# Fitting a minibinder to a helical face of a CdvA-like protein

A helical surface that mixes aromatic rings with charged side chains poses an awkward problem: a binder must cover the greasy parts without stranding the charges beside them. Here that surface belonged to a CdvA-like coiled-coil domain-containing protein from a Candidatus Bathyarchaeota archaeon, and the binder had 65 residues. All structures and outcomes below were computed, so each verdict reflects a predicted interface rather than a measured affinity.

Target sequence: MASVDYKAILEEIRRGRAALEVLESVIPGYRGYKEREMRRETDRLVRNILYERLIRAKDAIRIAYFSIVERGLSNLYEGMNRLNAVMDRVSERVNHAEYGYAGFFDAIKVKEEALDRMLSFDANLLKVVQEVEDMGQKLMAAGSTEPATSIKERLDALMGSLRELETIFNERKNVILGLKGN

Starting binder: MDLRLVIKIHEDLLEFFERLAHEAAHGPHPSRADERRYEAIVRRLERAIRAYRRELRRQERRDDD

Here is the predicted structure of the unmutated complex.
Amino acid sequence: MASVDYKAILEEIRRGRAALEVLESVIPGYRGYKEREMRRETDRLVRNILYERLIRAKDAIRIAYFSIVERGLSNLYEGMNRLNAVMDRVSERVNHAEYGYAGFFDAIKVKEEALDRMLSFDANLLKVVQEVEDMGQKLMAAGSTEPATSIKERLDALMGSLRELETIFNERKNVILGLKGN
Amino acid sequence: MDLRLVIKIHEDLLEFFERLAHEAAHGPHPSRADERRYEAIVRRLERAIRAYRRELRRQERRDDD
């Protein structure tokens, strides 16, 4: 898949109905709930893409952290340790989550509103995960050269994006639980 | 500075560079130069961790007295 501008695409999908088209365009093999036999495959595809991007961010953060240690910027150590811990926690939650596609055998009775919300949350989740990866890469590039105050600003921004990601992920869990038709 | 935090930081980095050294030796794009570089980093981190652990034990013995 060529490079995708998730921000522009996600601006188009805030109404929910376009979210399926976005997911189909950016996840190879994604079929959502269209074909019964593909639903477990879709859970795996979504999980793998999110996890792979988060792992890239984790690696970039560790390279930045090594640069910070080599420069002796010890006033950043507590912030970096907290960032690593949150990144690890979020990555493991993503890797072990169910995304709801495998349970869609009963989905004939699922209300369109709940399905639209699930698709919109998945698209938004992809957007925020991409932002986390981008911020991780920028932190890595900054770690060897930028002043400690600039690096701290980048750390704080990345922590903010991780908190946003946790919020979205928690809300998606509630949408999955609501697929019982209530 | 909290020595437990410093030790944890170095242990996290050690695990990471051990993985990079392994990938340089056995991954799809092997590089002997990268492997040697990462192994040198690993040895530096191991030495630092041992020194910090010795200092932590010294502090804990004073606290027990």

In the starting model, the binder's first helix ran from target Tyr77 and Asn81, past Tyr65 and Phe66, to Asp59 and Arg62. Its second helix also touched target Phe66 and formed a salt bridge from binder Arg44 to target Glu70. Mutations always refer to the binder.

## Along the first helix

The first variant was Ile9Trp + Leu13Tyr. Ile9 had rested on target Tyr65 and Tyr77, and Leu13 on target Phe66 and Val69. The pair was predicted to impair binding severely and was dropped. No reliable pose emerged, perhaps because the larger rings could not fit between the helices, though either mutation could have been responsible.

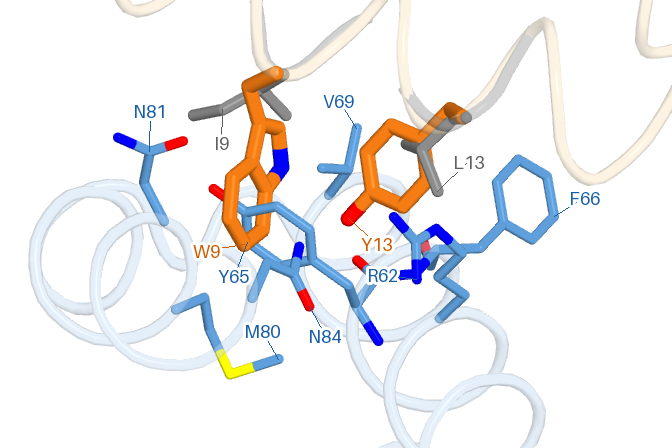
Ile9Trp + Leu13Tyr laid onto the earlier pose, with old side chains gray, new ones orange and target residues, including Tyr65, Phe66 and Val69, blue. Throughout, dashed lines are the polar contacts of just the one model drawn; the discussion ignores those that don't recur across predictions.

Asp12Ile replaced an acid that only grazed target Asn81. In predicted binding, it left the binder far inferior to the starting design, which stayed in place. The complex could not be modelled convincingly, and so faint an original contact does little to explain why.

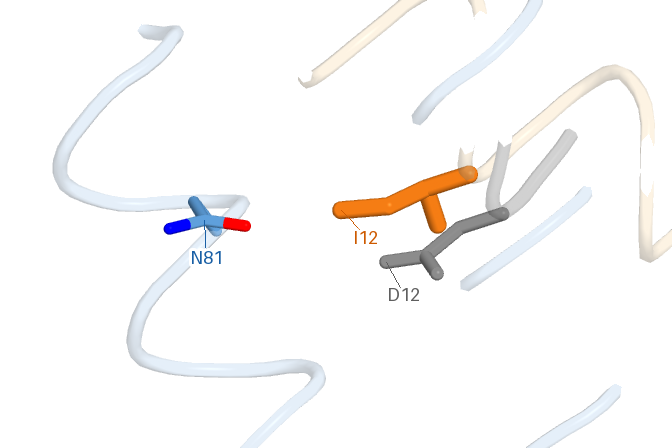
Asp12Ile beside target Asn81.

Phe16Asp + Glu35Gln changed a ring lying on target Asp59, Arg62 and Ile63, along with a second-helix residue that had no consistent target contact. The modelled hold tightened, and this became the best design so far. Asp16 formed a salt bridge with target Arg62, binder Phe17 also reached that arginine, and Gln35 stayed out of the interface. The charge pair is a plausible cause, but removing the acid at position 35 may have contributed.

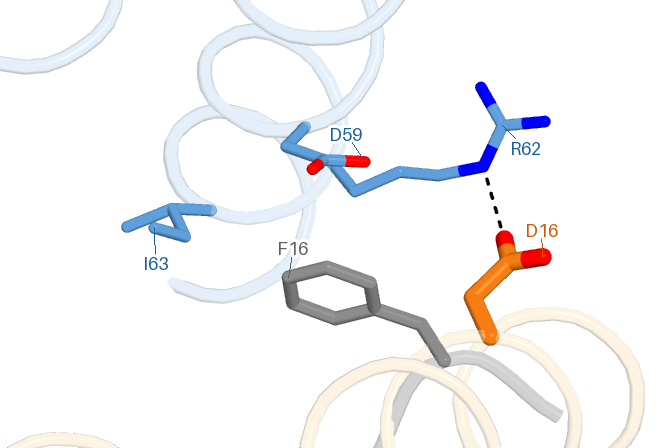
Phe16Asp with target Asp59, Arg62 and Ile63.

Next came Ile9Leu, at the residue against target Tyr65 and Tyr77. The variant was predicted to underperform the best design so far by a wide margin and was discarded. Leu9 kept both tyrosines and added target Val69, so lost contacts were not the explanation. Since the two side chains are isomers, the position of the branch presumably mattered.

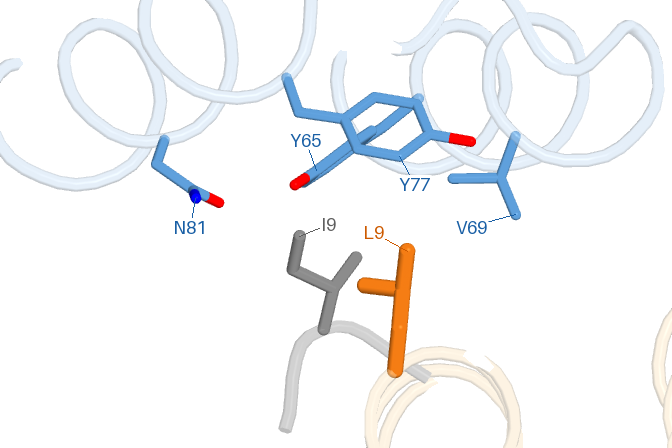
Ile9Leu among target Tyr65, Val69, Tyr77 and Asn81.

Ile9His + His10Leu + Asp16Ile altered that same isoleucine, a histidine touching target Val69, and the acid paired with target Arg62. Together they were expected to weaken binding greatly and were not kept. No dependable pose was found. A polar ring at position 9 and the loss of the salt bridge were both possible causes.

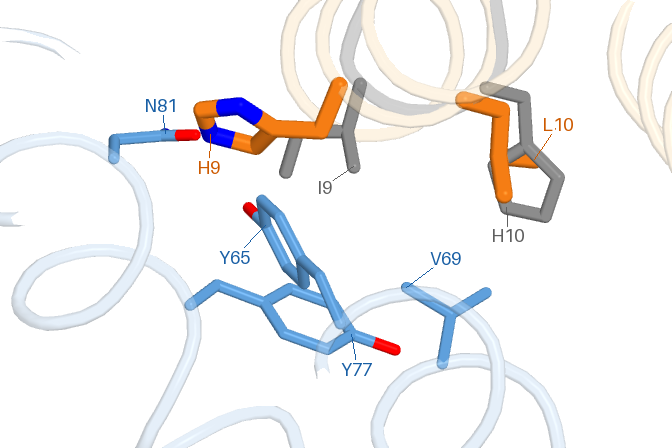
Ile9His + His10Leu laid onto the earlier pose, near target Tyr65, Val69 and Tyr77.

## Around target Phe66 and Tyr77

Ile9Leu + Arg19Lys + Leu45Phe involved the tyrosine contact again, an arginine close to the like charge of target Arg62, and a second-helix leucine on target Phe66. The binder was expected to be much inferior to the best design so far and was set aside. It had no convincing placement. Ile9Leu had been damaging alone, so little could be inferred about the other mutations.

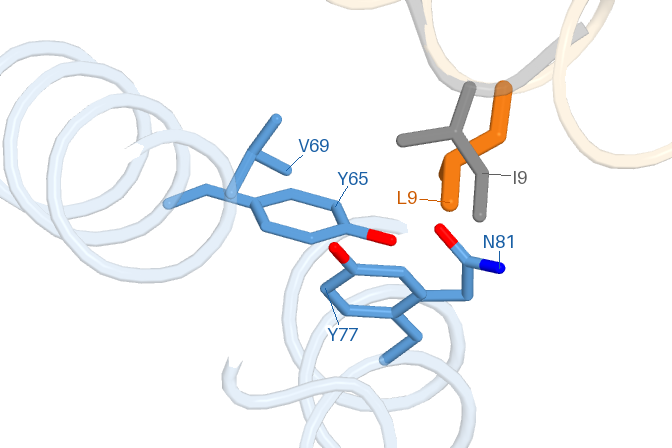
Ile9Leu laid onto the earlier pose, with target Tyr65, Val69, Tyr77 and Asn81.

Ile41Lys put a charge where a second-helix isoleucine had leaned on target Phe66. The computed hold was neither clearly tighter nor looser, and the mutation was not adopted. Lys41 still touched the ring, probably because lysine's hydrocarbon stem can supply packing while its amino group remains in water.

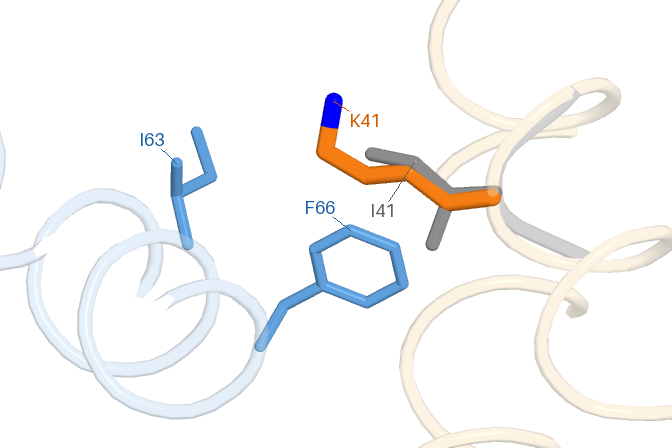
Ile41Lys next to target Ile63 and Phe66.

Val6Ala trimmed a first-helix residue with no persistent target contact. The variant underperformed the best design so far in the prediction and was left behind. Ala6 made no lasting contact either, so the contacts offered no explanation.

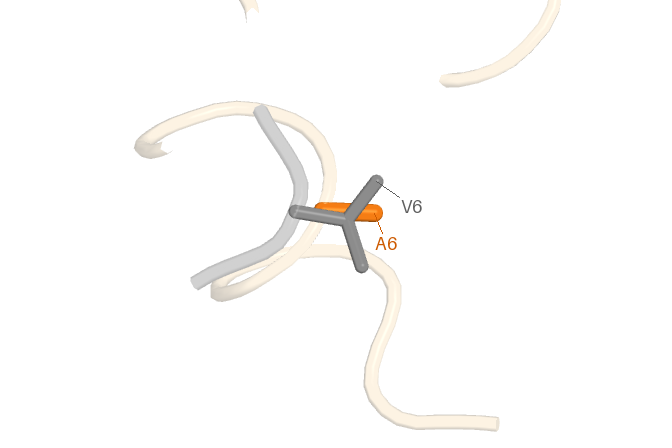
Val6Ala, with no target residue close enough to be drawn.

## The neighborhood of target Arg62 and Tyr65

In Asp12Met + Asp16Phe + Ile41Lys, the outgoing Asp12 had no stable contact, Asp16 was paired with target Arg62, and Ile41 lay on target Phe66. The combination was predicted to improve binding greatly and became the best design so far.

Met12 reached target Arg62, Tyr65 and Asn84, the restored Phe16 covered target Asp59, Arg62 and Ile63, and Lys41 remained on target Phe66. The pose shifted as well: binder Leu5 gained target Tyr77, Glu78 and Asn81, while binder Ile9 left target Tyr65 and binder Phe17 left target Arg62 and Ile63. Methionine's flexible, unbranched chain may have reached a surface that isoleucine could not, and its contacts suggest an important role. No variant isolated it, however.

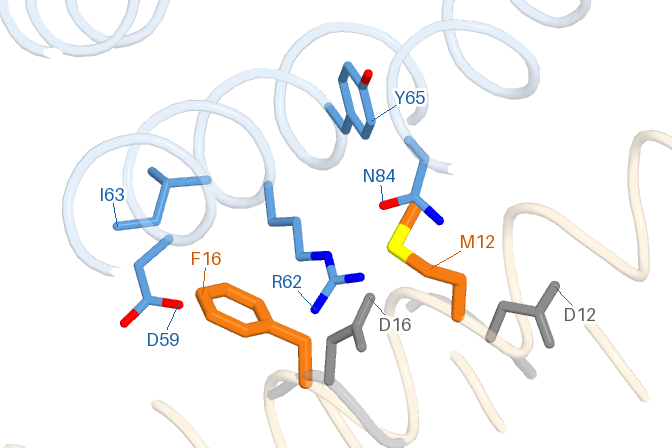
Asp12Met + Asp16Phe against target Asp59, Arg62, Ile63, Tyr65 and Asn84.

Leu13Lys + Phe16Ser replaced the leucine now nestled against target Tyr65, Phe66 and Val69, and the ring over target Asp59, Arg62 and Ile63. Predicted binding was far inferior to that of the best design so far, and the pair was rejected. No credible pose remained. Lysine may have brought a charge into a greasy hollow, while serine offered neither phenylalanine's surface nor aspartate's charge.

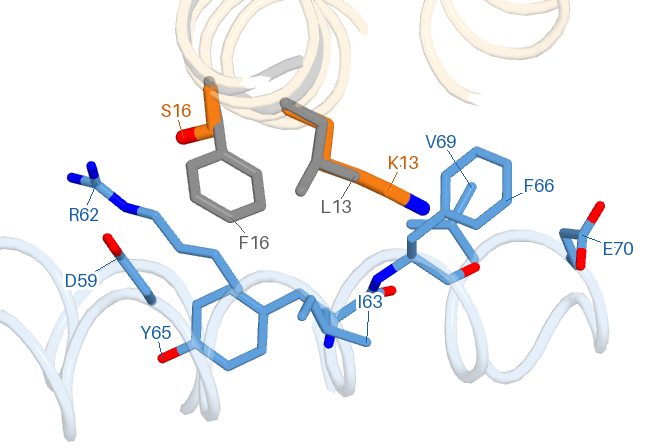
Leu13Lys + Phe16Ser laid onto the earlier pose, facing target Arg62, Tyr65, Phe66 and Val69.

Leu13Trp + Phe17Leu + Leu45Ile changed residues that all bordered target Phe66. The expected hold became much looser, and the variant was dropped. The binder could not be placed with confidence. Everything stayed hydrophobic, which suggests that this cluster needed particular shapes, although the individual effects could not be separated.

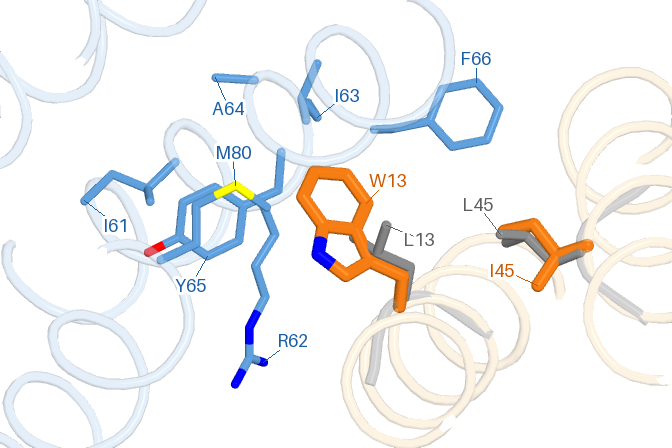
Leu13Trp + Leu45Ile laid onto the earlier pose, around target Arg62, Ile63, Tyr65 and Phe66.

## The hydrophobic patch and its margins

Leu13Met + Arg44Gln altered the same central leucine and the arginine bridged to target Glu70. The variant was predicted to fall far short of the best design so far and went no further. Its pose was unreliable. Methionine is a mild substitute for leucine, whereas glutamine cannot form a salt bridge, but either change might have been costly.

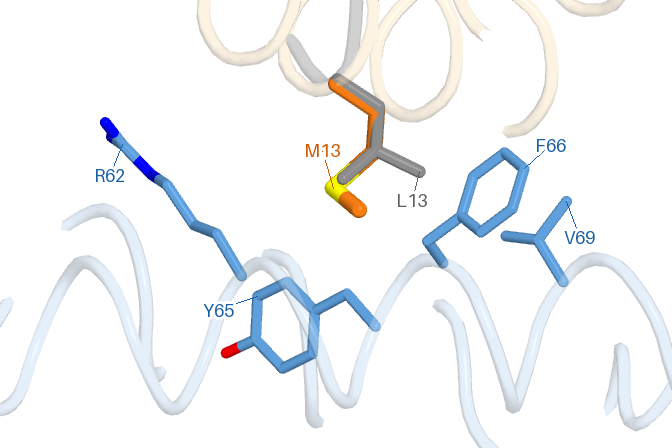
Leu13Met laid onto the earlier pose, with target Arg62, Tyr65, Phe66 and Val69.

His10Leu + Met12Tyr exchanged the histidine on target Val69 and the methionine spanning target Arg62, Tyr65 and Asn84. Modelled binding suffered heavily, and neither mutation was retained. No trustworthy complex resulted. A rigid ring may have been unable to follow methionine's path, though His10Leu had also appeared in an earlier poor variant.

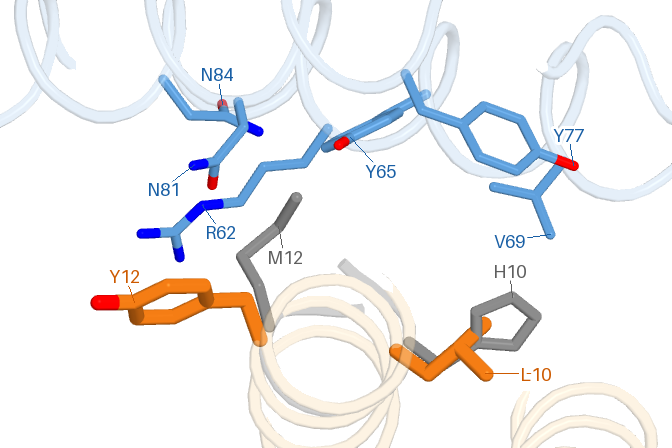
His10Leu + Met12Tyr near target Arg62, Tyr65, Val69, Tyr77 and Asn84.

Arg19Leu + Lys41Glu changed an arginine that now formed a salt bridge with target Asp59, and the lysine on target Phe66. The binder was predicted to be much weaker than the best design so far and was discarded. Modelling gave no secure pose. The pair removed a salt bridge and made the binder more negative opposite a site containing several acids, and either effect could have hurt.

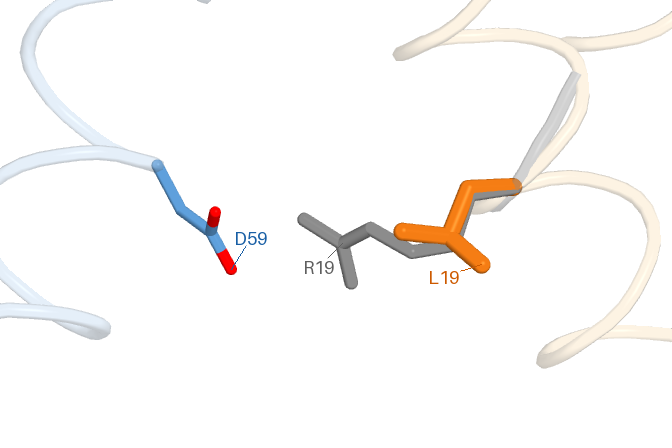
Arg19Leu laid onto the earlier pose, opposite target Asp59.

Val6Ala was then tried in the shifted pose, where Val6 touched target Tyr77. The computed hold tightened, and the mutation was kept. Ala6 stayed on the tyrosine, binder His10 also reached it, and binder Met1 met target Ser74. A smaller side chain may have let this end of the helix settle closer. That would fit the earlier result, since trimming could offer no such benefit while position 6 lay clear of the target.

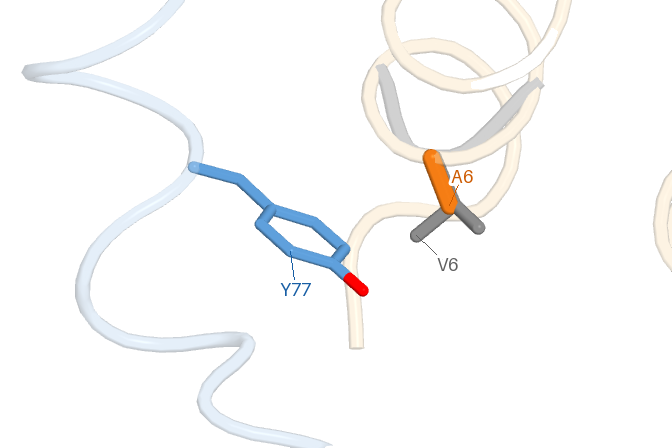
Val6Ala against target Tyr77.

## The resulting design

That variant was the overall best, with a confidently modelled interface and predicted binding far better than at the start. It carried Val6Ala + Asp12Met + Glu35Gln + Ile41Lys, with position 16 back to phenylalanine.

Final binder: MDLRLAIKIHEMLLEFFERLAHEAAHGPHPSRADQRRYEAKVRRLERAIRAYRRELRRQERRDDD

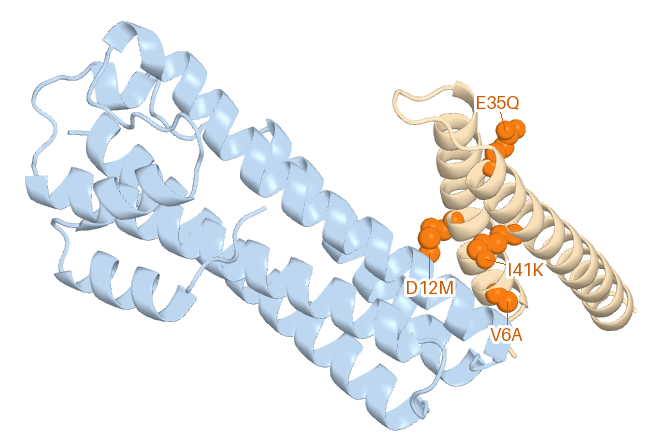
The whole final complex, with the target pale blue, the binder pale orange and side chains that differ from the start as orange spheres.

## What this target wants

The predictions favored a closely fitted hydrophobic stripe on the binder's first helix. Ile9 lay against target Tyr77, Met80 and Asn81, and even leucine was a poor substitute. Leu13 sat among target Arg62, Tyr65, Phe66 and Val69. Every variant that replaced it fared badly, although each carried other mutations. Position 12 did best with flexible methionine and poorly with isoleucine. At position 16, phenylalanine belonged to the best combination, while aspartate offered an alternative way to engage target Arg62.

Around target Tyr77, the favored arrangement was binder Leu5 and His10 with a small residue at position 6, provided that position met the ring. Target Phe66 was covered by binder Phe17, Leu45 and a hydrocarbon stem at position 41, from either isoleucine or lysine. At the margins, binder Arg19 and Arg44 paired with target Asp59 and Glu70, though neither was tested alone.

On these predictions, the changes to avoid are larger rings or polar groups at positions 9 and 13, reshaping the cluster around target Phe66, and removing the flanking positive charges.